# Mutating a minibinder against a Phycisphaerales RNA methyltransferase

A phenylalanine on a loop of the target, an RNA methyltransferase from Phycisphaerales, lies against two helices of an 80-residue minibinder. The site continues across several strands to another loop with a phenylalanine of its own. All structures and changes in binding described here are computed predictions, and none has been checked by experiment.

Target sequence: MPTHDQIAELIRTHVKRRRGVFEKNMFGGTAFMVNGNMFCGTVKDKLVVRLGNEGAAEALREPHTSKMTFTGKAIRSMVYVDARKVRAPGLRKWIDRGLSFARTLPAK

Starting binder: SEIEEELEEIIEEIAKTGNPDKIIMKLFDEIAEKAGERAFDVFQLWEDYKDMLKKGDFTRKNVRKLLRKLLILKRAIESQ

Predicted starting complex, target first:
Amino acid sequence: MPTHDQIAELIRTHVKRRRGVFEKNMFGGTAFMVNGNMFCGTVKDKLVVRLGNEGAAEALREPHTSKMTFTGKAIRSMVYVDARKVRAPGLRKWIDRGLSFARTLPAK
Amino acid sequence: SEIEEELEEIIEEIAKTGNPDKIIMKLFDEIAEKAGERAFDVFQLWEDYKDMLKKGDFTRKNVRKLLRKLLILKRAIESQ
């Protein structure tokens, strides 16, 4: 089963040469940013992908995705992707979807 | 420091009410409303909080540690 560190390394390797991408660690998680906008990361043993409200709603119809909720509220712009069931090629596609979305946002 | 002063005020309030969960949830709600791109960081702390509840590891030390992190994140969000 992929660990947090293994998921982070997969992301890092896949996006290493992409322009404007950097990673940020805070509170034990790893976030990947493009031009200052988060596009994916890891929480525990899951991949998190930022897709915007419409993109996340579409993604939740696909297999192996789940809602991100806290305080009884949903984070509508992001989804969990189960890295145990989605193998590396599929994870790379999810990462690219997040990157594509975040590039539509104003640079920070 | 300002963070440590605010932390002590919150700890005193918890001692008076005996209800750390209510105050923690209020902080999460406040921070989440303004988080924007920092939503990922808020969610990391949320998972830590859930893990603390699941394990029954809701000690004064762990609550203080979580609260400090929440206050640090709150100030980082407010300074954007």

The first of those target phenylalanines is F70, which meets binder helices 2 and 3. The other, F27, meets helices 3 and 4. Helix 3 also covers the strand surface around target M38, V43 and V48. Each mutant is compared with the parent, meaning the best design up to that point.

## D41F

D41F, in helix 3, has a positive predicted effect. The aspartate lies against target M26 and F27, whereas the phenylalanine touches K24, M26 and A31. Binder E37 also gains contact with target R50. A ring probably suits this largely nonpolar patch better than a carboxylate, which is costly to withdraw from water. This mutant becomes the parent.

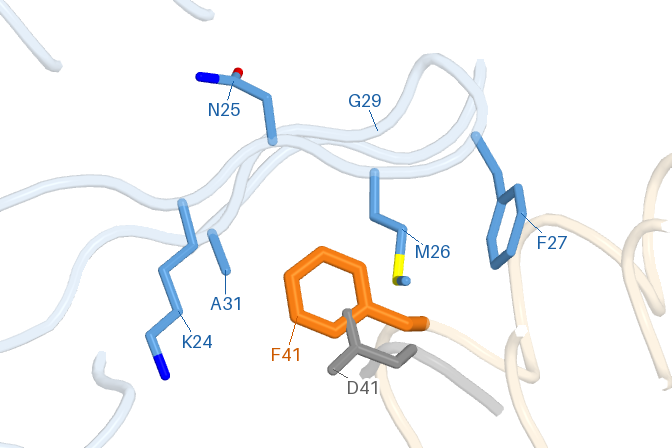
D41F, with the old side chain in gray, the new one in orange and target residues, including K24, M26, F27 and A31, in blue. The close-ups each come from a single predicted structure, whose polar contacts are dashed; the discussion ignores those that don't recur across predictions.

## Q44N

For Q44N, in helix 3, the predicted effect is neutral. Glutamine rests along target F27, G28 and G29, while the shorter asparagine hydrogen-bonds to the backbone of target F27 and K44. Elsewhere, binder D51 loses its salt bridge to target K44, and binder F43 leaves target T69. Gains and losses may cancel, and the parent keeps Q44.

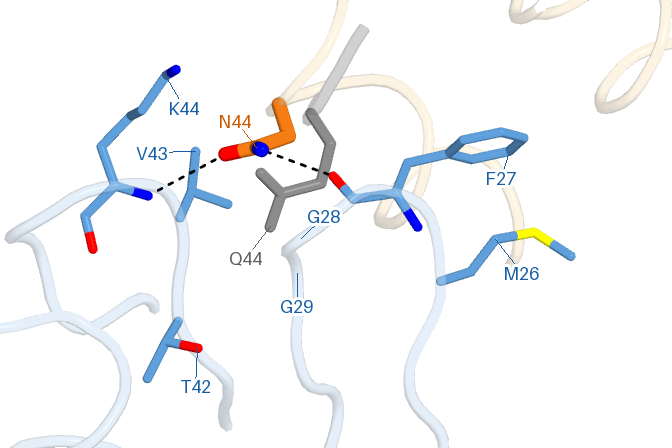
Q44N beside target F27, G28, G29 and K44.

## V42F

With V42F, also in helix 3, the predicted effect is positive. Both side chains touch target F70, but phenylalanine offers a broader, aromatic surface, which plausibly fits the target ring better. Binder M25 moves from target T71 to F70, and binder F41 reaches target F27. Although binder D29 and W46 lose interactions with T71, the mutation is carried forward.

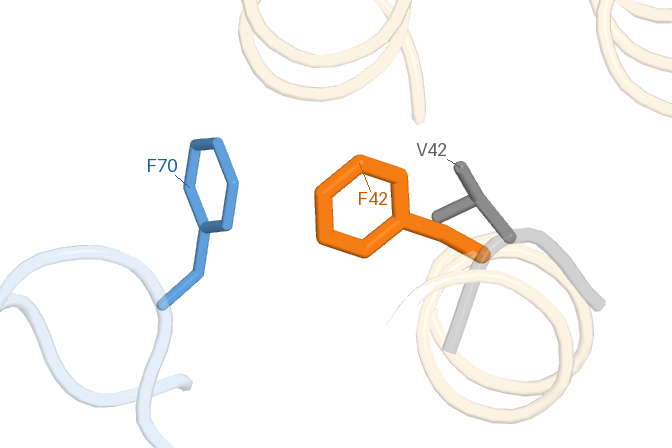
V42F next to target F70.

## E47D

E47D shortens a helix 3 side chain by one carbon, and the predicted effect is strongly negative. Glutamate touches target V43 and K44 and hydrogen-bonds to Y80; aspartate keeps only the K44 contact. Since the charge is unchanged, shorter reach and aspartate's weaker preference for helices are likely causes. E47 stays.

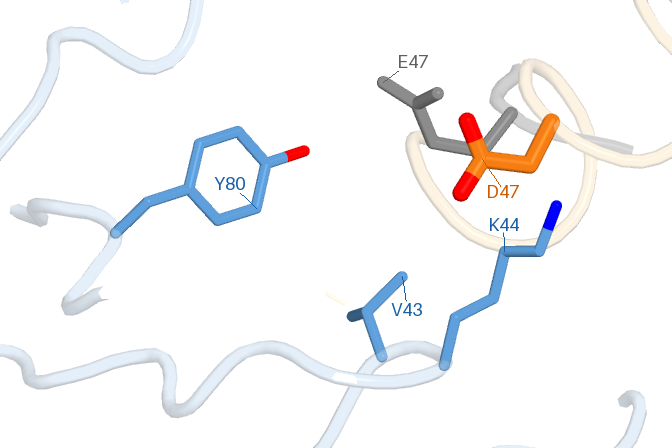
E47D with target V43, K44 and Y80.

## F28D

The predicted effect of F28D, in helix 2, is negative. Phenylalanine sits against target F70, while aspartate only grazes target K73. The binder shifts on the target, so that its I24 and L27 meet F70 in place of M25 and A32. Swapping part of the nonpolar cover of F70 for a charge probably drives this rearrangement. The parent is retained.

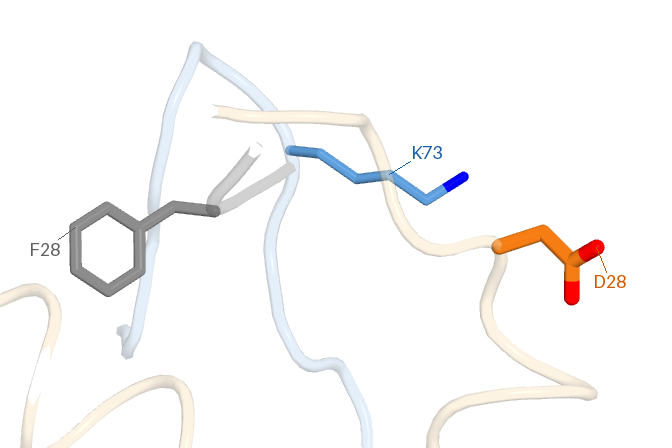
F28D near target K73, with the old binder superimposed on the new pose.

## D29I

D29I, in helix 2, is predicted to be neutral. Isoleucine turns the aspartate's glancing contact with target F70 into fuller packing. The contacts do not explain why this brings no benefit, and the mutation is not adopted.

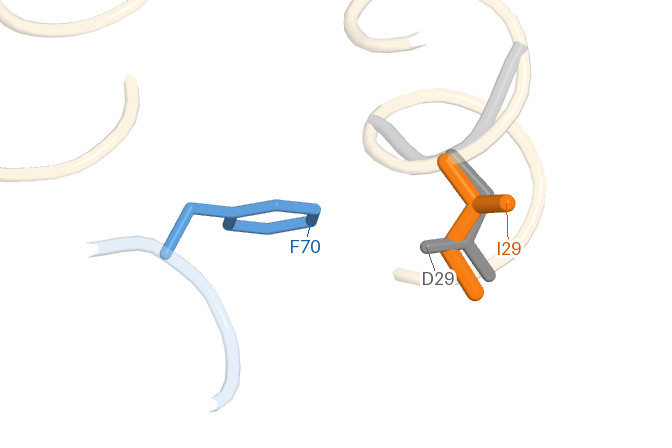
D29I beside target F70.

## F42W

Enlarging the helix 3 ring with F42W gives a negative predicted effect. Tryptophan still touches target F70, but binder M25 loses its contact there, and binder W46 picks up target T71. The bulkier indole may disturb the way neighbouring side chains close around F70. F42 remains.

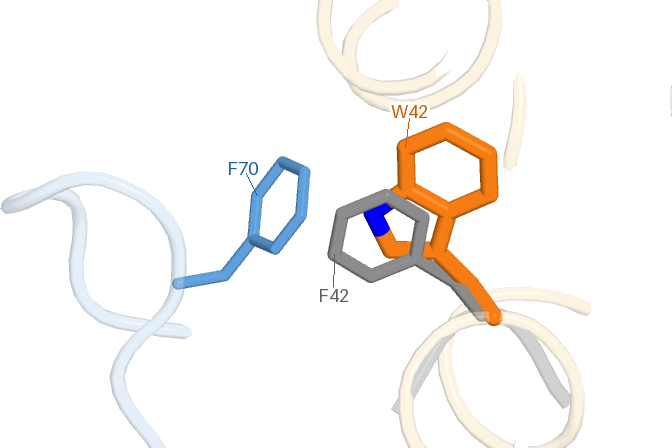
F42W against target F70.

## F41M

F41M makes little predicted difference. Methionine keeps the ring's contacts with target M26 and F27 but gives up K24 and A31, and binder Q44 leaves target G28. A flexible hydrophobic side chain seems adequate at this helix 3 position, though the parent keeps its phenylalanine.

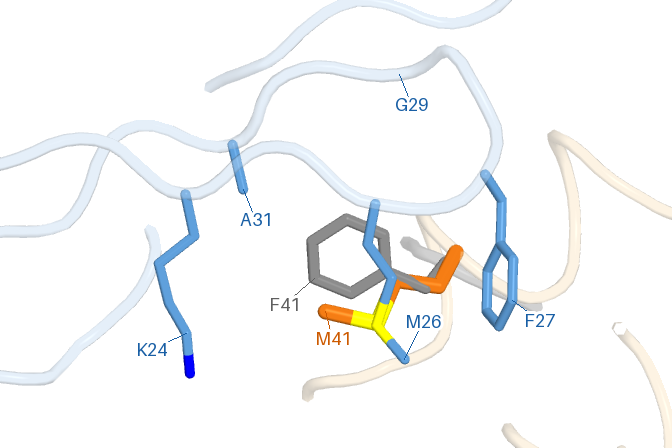
F41M among target K24, M26, F27 and A31.

## F42Y

F42Y adds a hydroxyl to the ring, with a negative predicted effect. Tyrosine stays on target F70, but binder M25 slips from F70 to T71, and binder F41 loses target F27. As with tryptophan, the cost may lie in the surrounding packing, even though the mutated residue keeps its partner. The mutant is set aside.

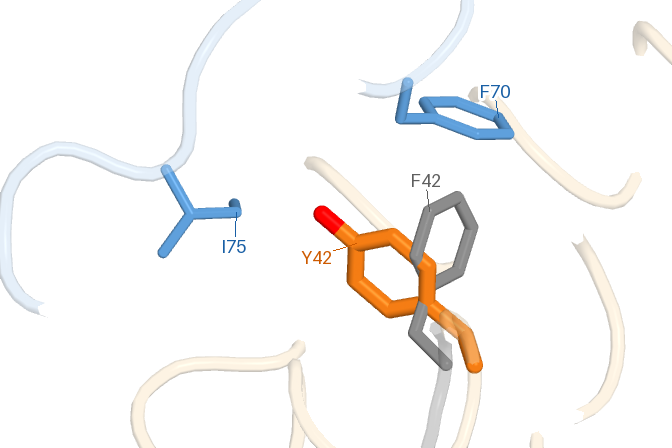
F42Y with target F70 and I75.

## F41Y

For F41Y, the same chemical change one position earlier, the predicted effect is neutral. Tyrosine retains target M26, F27 and A31 and loses K24. Binder Q44 moves from the target's F27 loop to V43 and the backbone of T42. This part of the interface apparently accommodates a hydroxyl more easily than position 42 does. The parent is unchanged.

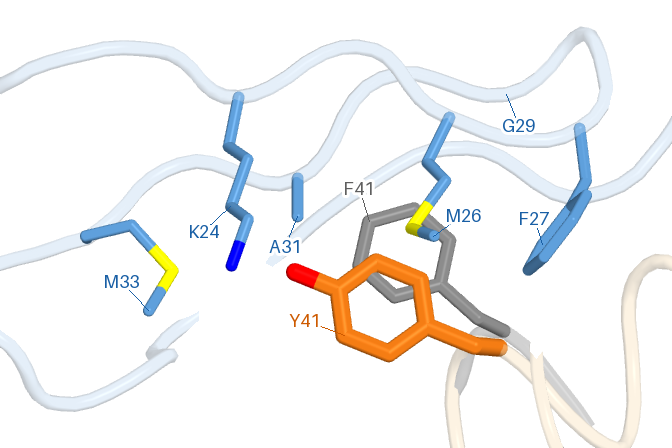
F41Y among target K24, M26, F27, A31 and M33.

## F40V

F40V, in helix 3, has a strongly positive predicted effect. Phenylalanine spreads over target T30, A31, M38, G41, T42, V43 and V48, of which valine keeps only M38, V43 and V48. Its neighbours, however, gain contacts: binder E37 hydrogen-bonds to the backbone of target M38, binder A39 meets target M78, and binder F41 reaches target N25.

One reading is that the large ring props the helix away from the strands, and valine lets it settle. Binder E47 also loses target V43 and its hydrogen bond to Y80, so that bond appears dispensable, at least here, and may not be what explains E47D. This mutant becomes the parent.

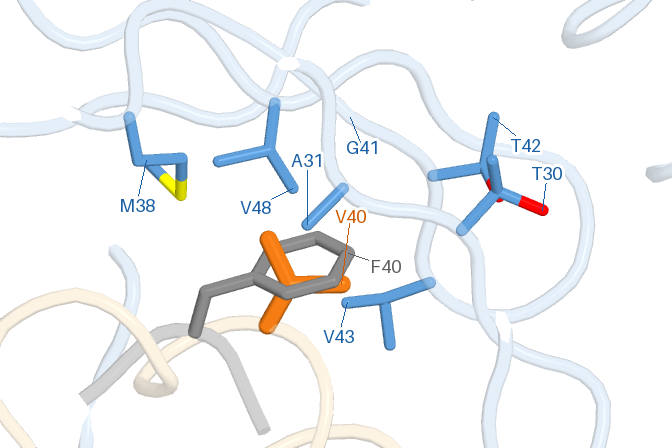
F40V facing target strand residues including A31, M38, V43 and V48.

## R75H

R75H, in helix 4, comes out neutral in the prediction. Neither arginine nor histidine makes a lasting contact with the target, which fits the lack of change. R75 is kept.

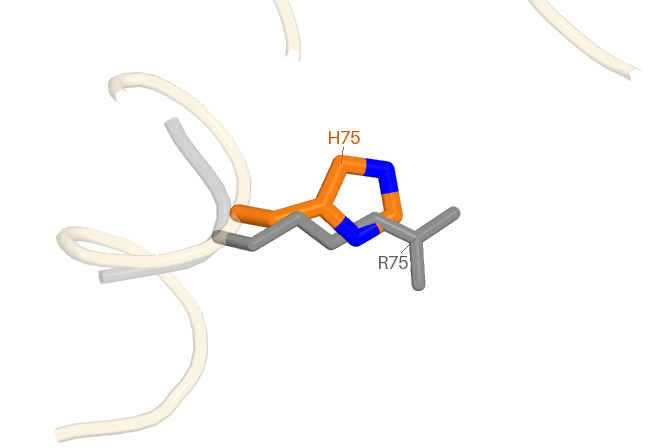
R75H, with no target residue near enough to be shown.

## K69V

With K69V, in helix 4, the predicted effect is strongly negative. Lysine lies against target F27, presumably using its long hydrocarbon stem. The valine mutant cannot be placed reliably on the target, so its contacts are unknown. A short, branched side chain may fail to reach the ring or may weaken the helix. The parent keeps K69.

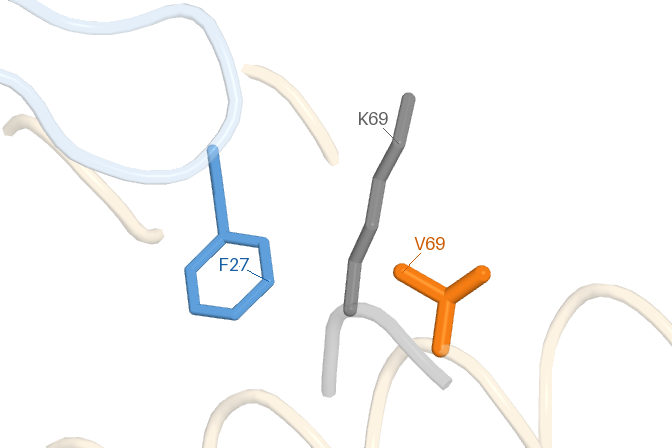
K69V and target F27.

## R38Q

The predicted effect of R38Q, in the loop before helix 3, is neutral. Arginine puts a positive charge near target K24, and glutamine replaces that pairing with a hydrogen bond. Binder V40 also trades target V43 for A31. The change looks helpful on paper, but water may already screen the repulsion. It is not carried forward.

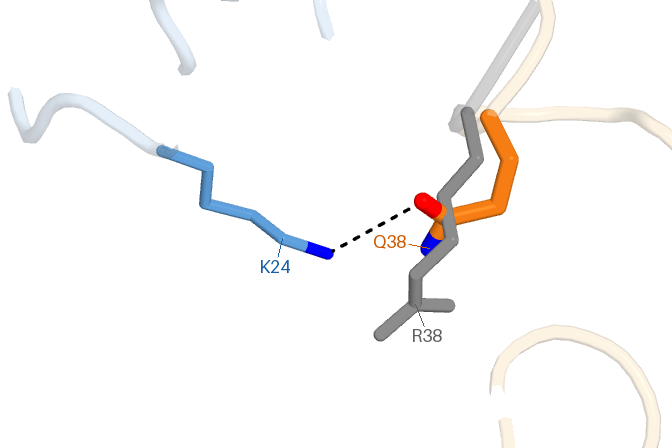
R38Q next to target K24.

## L45Q

L45Q, in helix 3, has a strongly negative predicted effect. Leucine presses against target F27, and with glutamine the prediction finds no dependable binding arrangement. A polar amide is probably a poor substitute for leucine's nonpolar surface beside the ring. L45 stays.

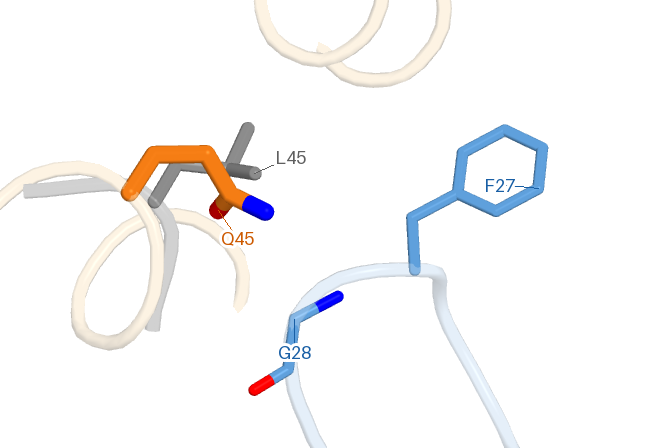
L45Q with target F27 and G28.

## Q44N on the newer parent

Q44N, now in a parent that has gained V42F and F40V, is again predicted to be neutral. Both amides hydrogen-bond to the backbone of target K44. Asparagine gives up packing against target F27, G28, G29 and K44, but touches V43 and bonds to the backbone of T42. The two arrangements seem comparable, and Q44 remains.

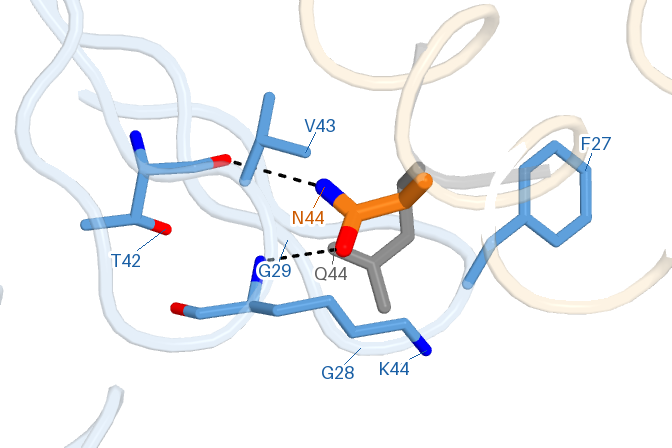
Q44N among target F27, G28, G29, T42, V43 and K44.

## F42Q

Removing the ring with F42Q gives a strongly negative predicted effect. Glutamine still touches target F70, but binder M25 moves from F70 to T71, and binder V40 loses target V43. An amide likely makes a much poorer partner for F70. Of the residues tried at position 42, only phenylalanine goes with M25 resting on F70, and the parent keeps it.

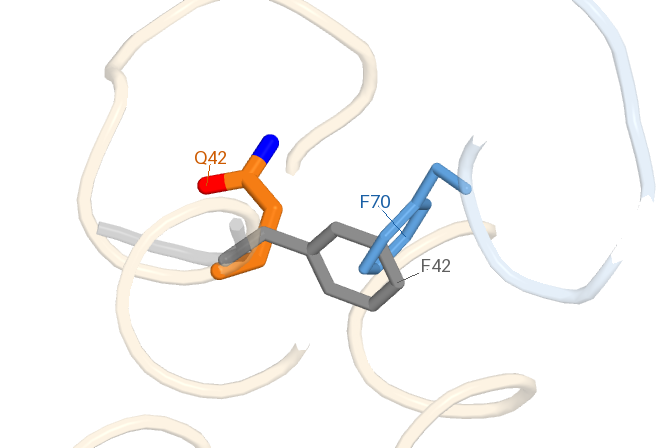
F42Q beside target F70.

## L45F

For L45F, the predicted effect is strongly negative. Phenylalanine touches target F27 as leucine does, but binder F41 loses F27, binder V40 loses target V43, and binder E37 loses its hydrogen bond to target M38. A new salt bridge from binder D29 to target K73 does not compensate. The bigger ring may unseat helix 3, and the mutant is dropped.

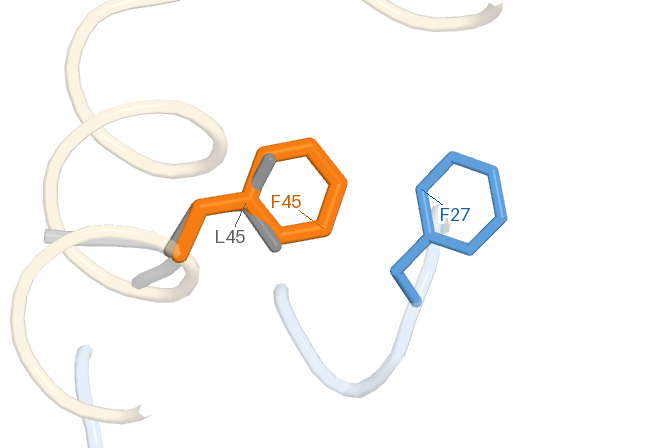
L45F against target F27.

## The final design: D41F+V42F+F40V

The best design carries D41F+V42F+F40V. Relative to the start, the predicted effect is strongly positive, and the interface is modelled with confidence.

Final binder: SEIEEELEEIIEEIAKTGNPDKIIMKLFDEIAEKAGERAVFFFQLWEDYKDMLKKGDFTRKNVRKLLRKLLILKRAIESQ

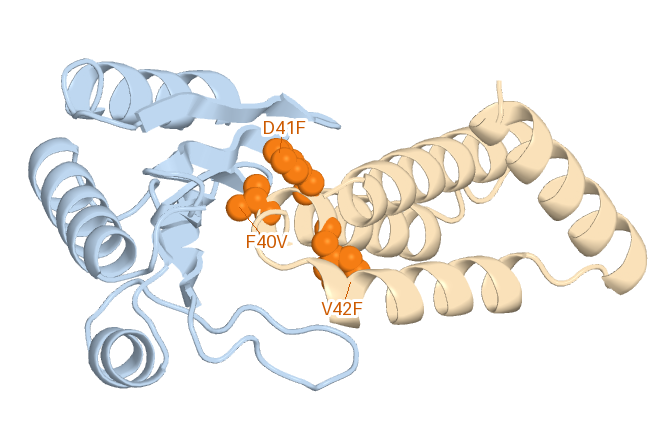
The final complex, with the target in pale blue, the binder in pale orange and the side chains of D41F+V42F+F40V as orange spheres.

## What this target wants from a binder

The predictions favor an interface carried by helix 3, with nonpolar side chains sized to each patch. At binder position 40, valine does much better than phenylalanine against target M38, V43 and V48, despite touching less of the target. Position 41, beside target M26 and F27, does better with phenylalanine than aspartate and accepts methionine or tyrosine about equally.

Around target F70, the predictions favor phenylalanine at binder positions 28 and 42. Around target F27, they favor leucine at 45 and the long lysine at 69. Near target K44, position 47 prefers glutamate to aspartate, while 44 takes either amide. The mutations tried at 29, 38 and 75 make little predicted difference.

The changes to avoid, on this computed evidence, are aspartate at 28, shortened side chains at 47 or 69, and bulkier or more polar replacements for F42 and L45. At those last two positions, a side chain can keep its target partner and still lower predicted binding, apparently by disturbing the fit of its neighbours.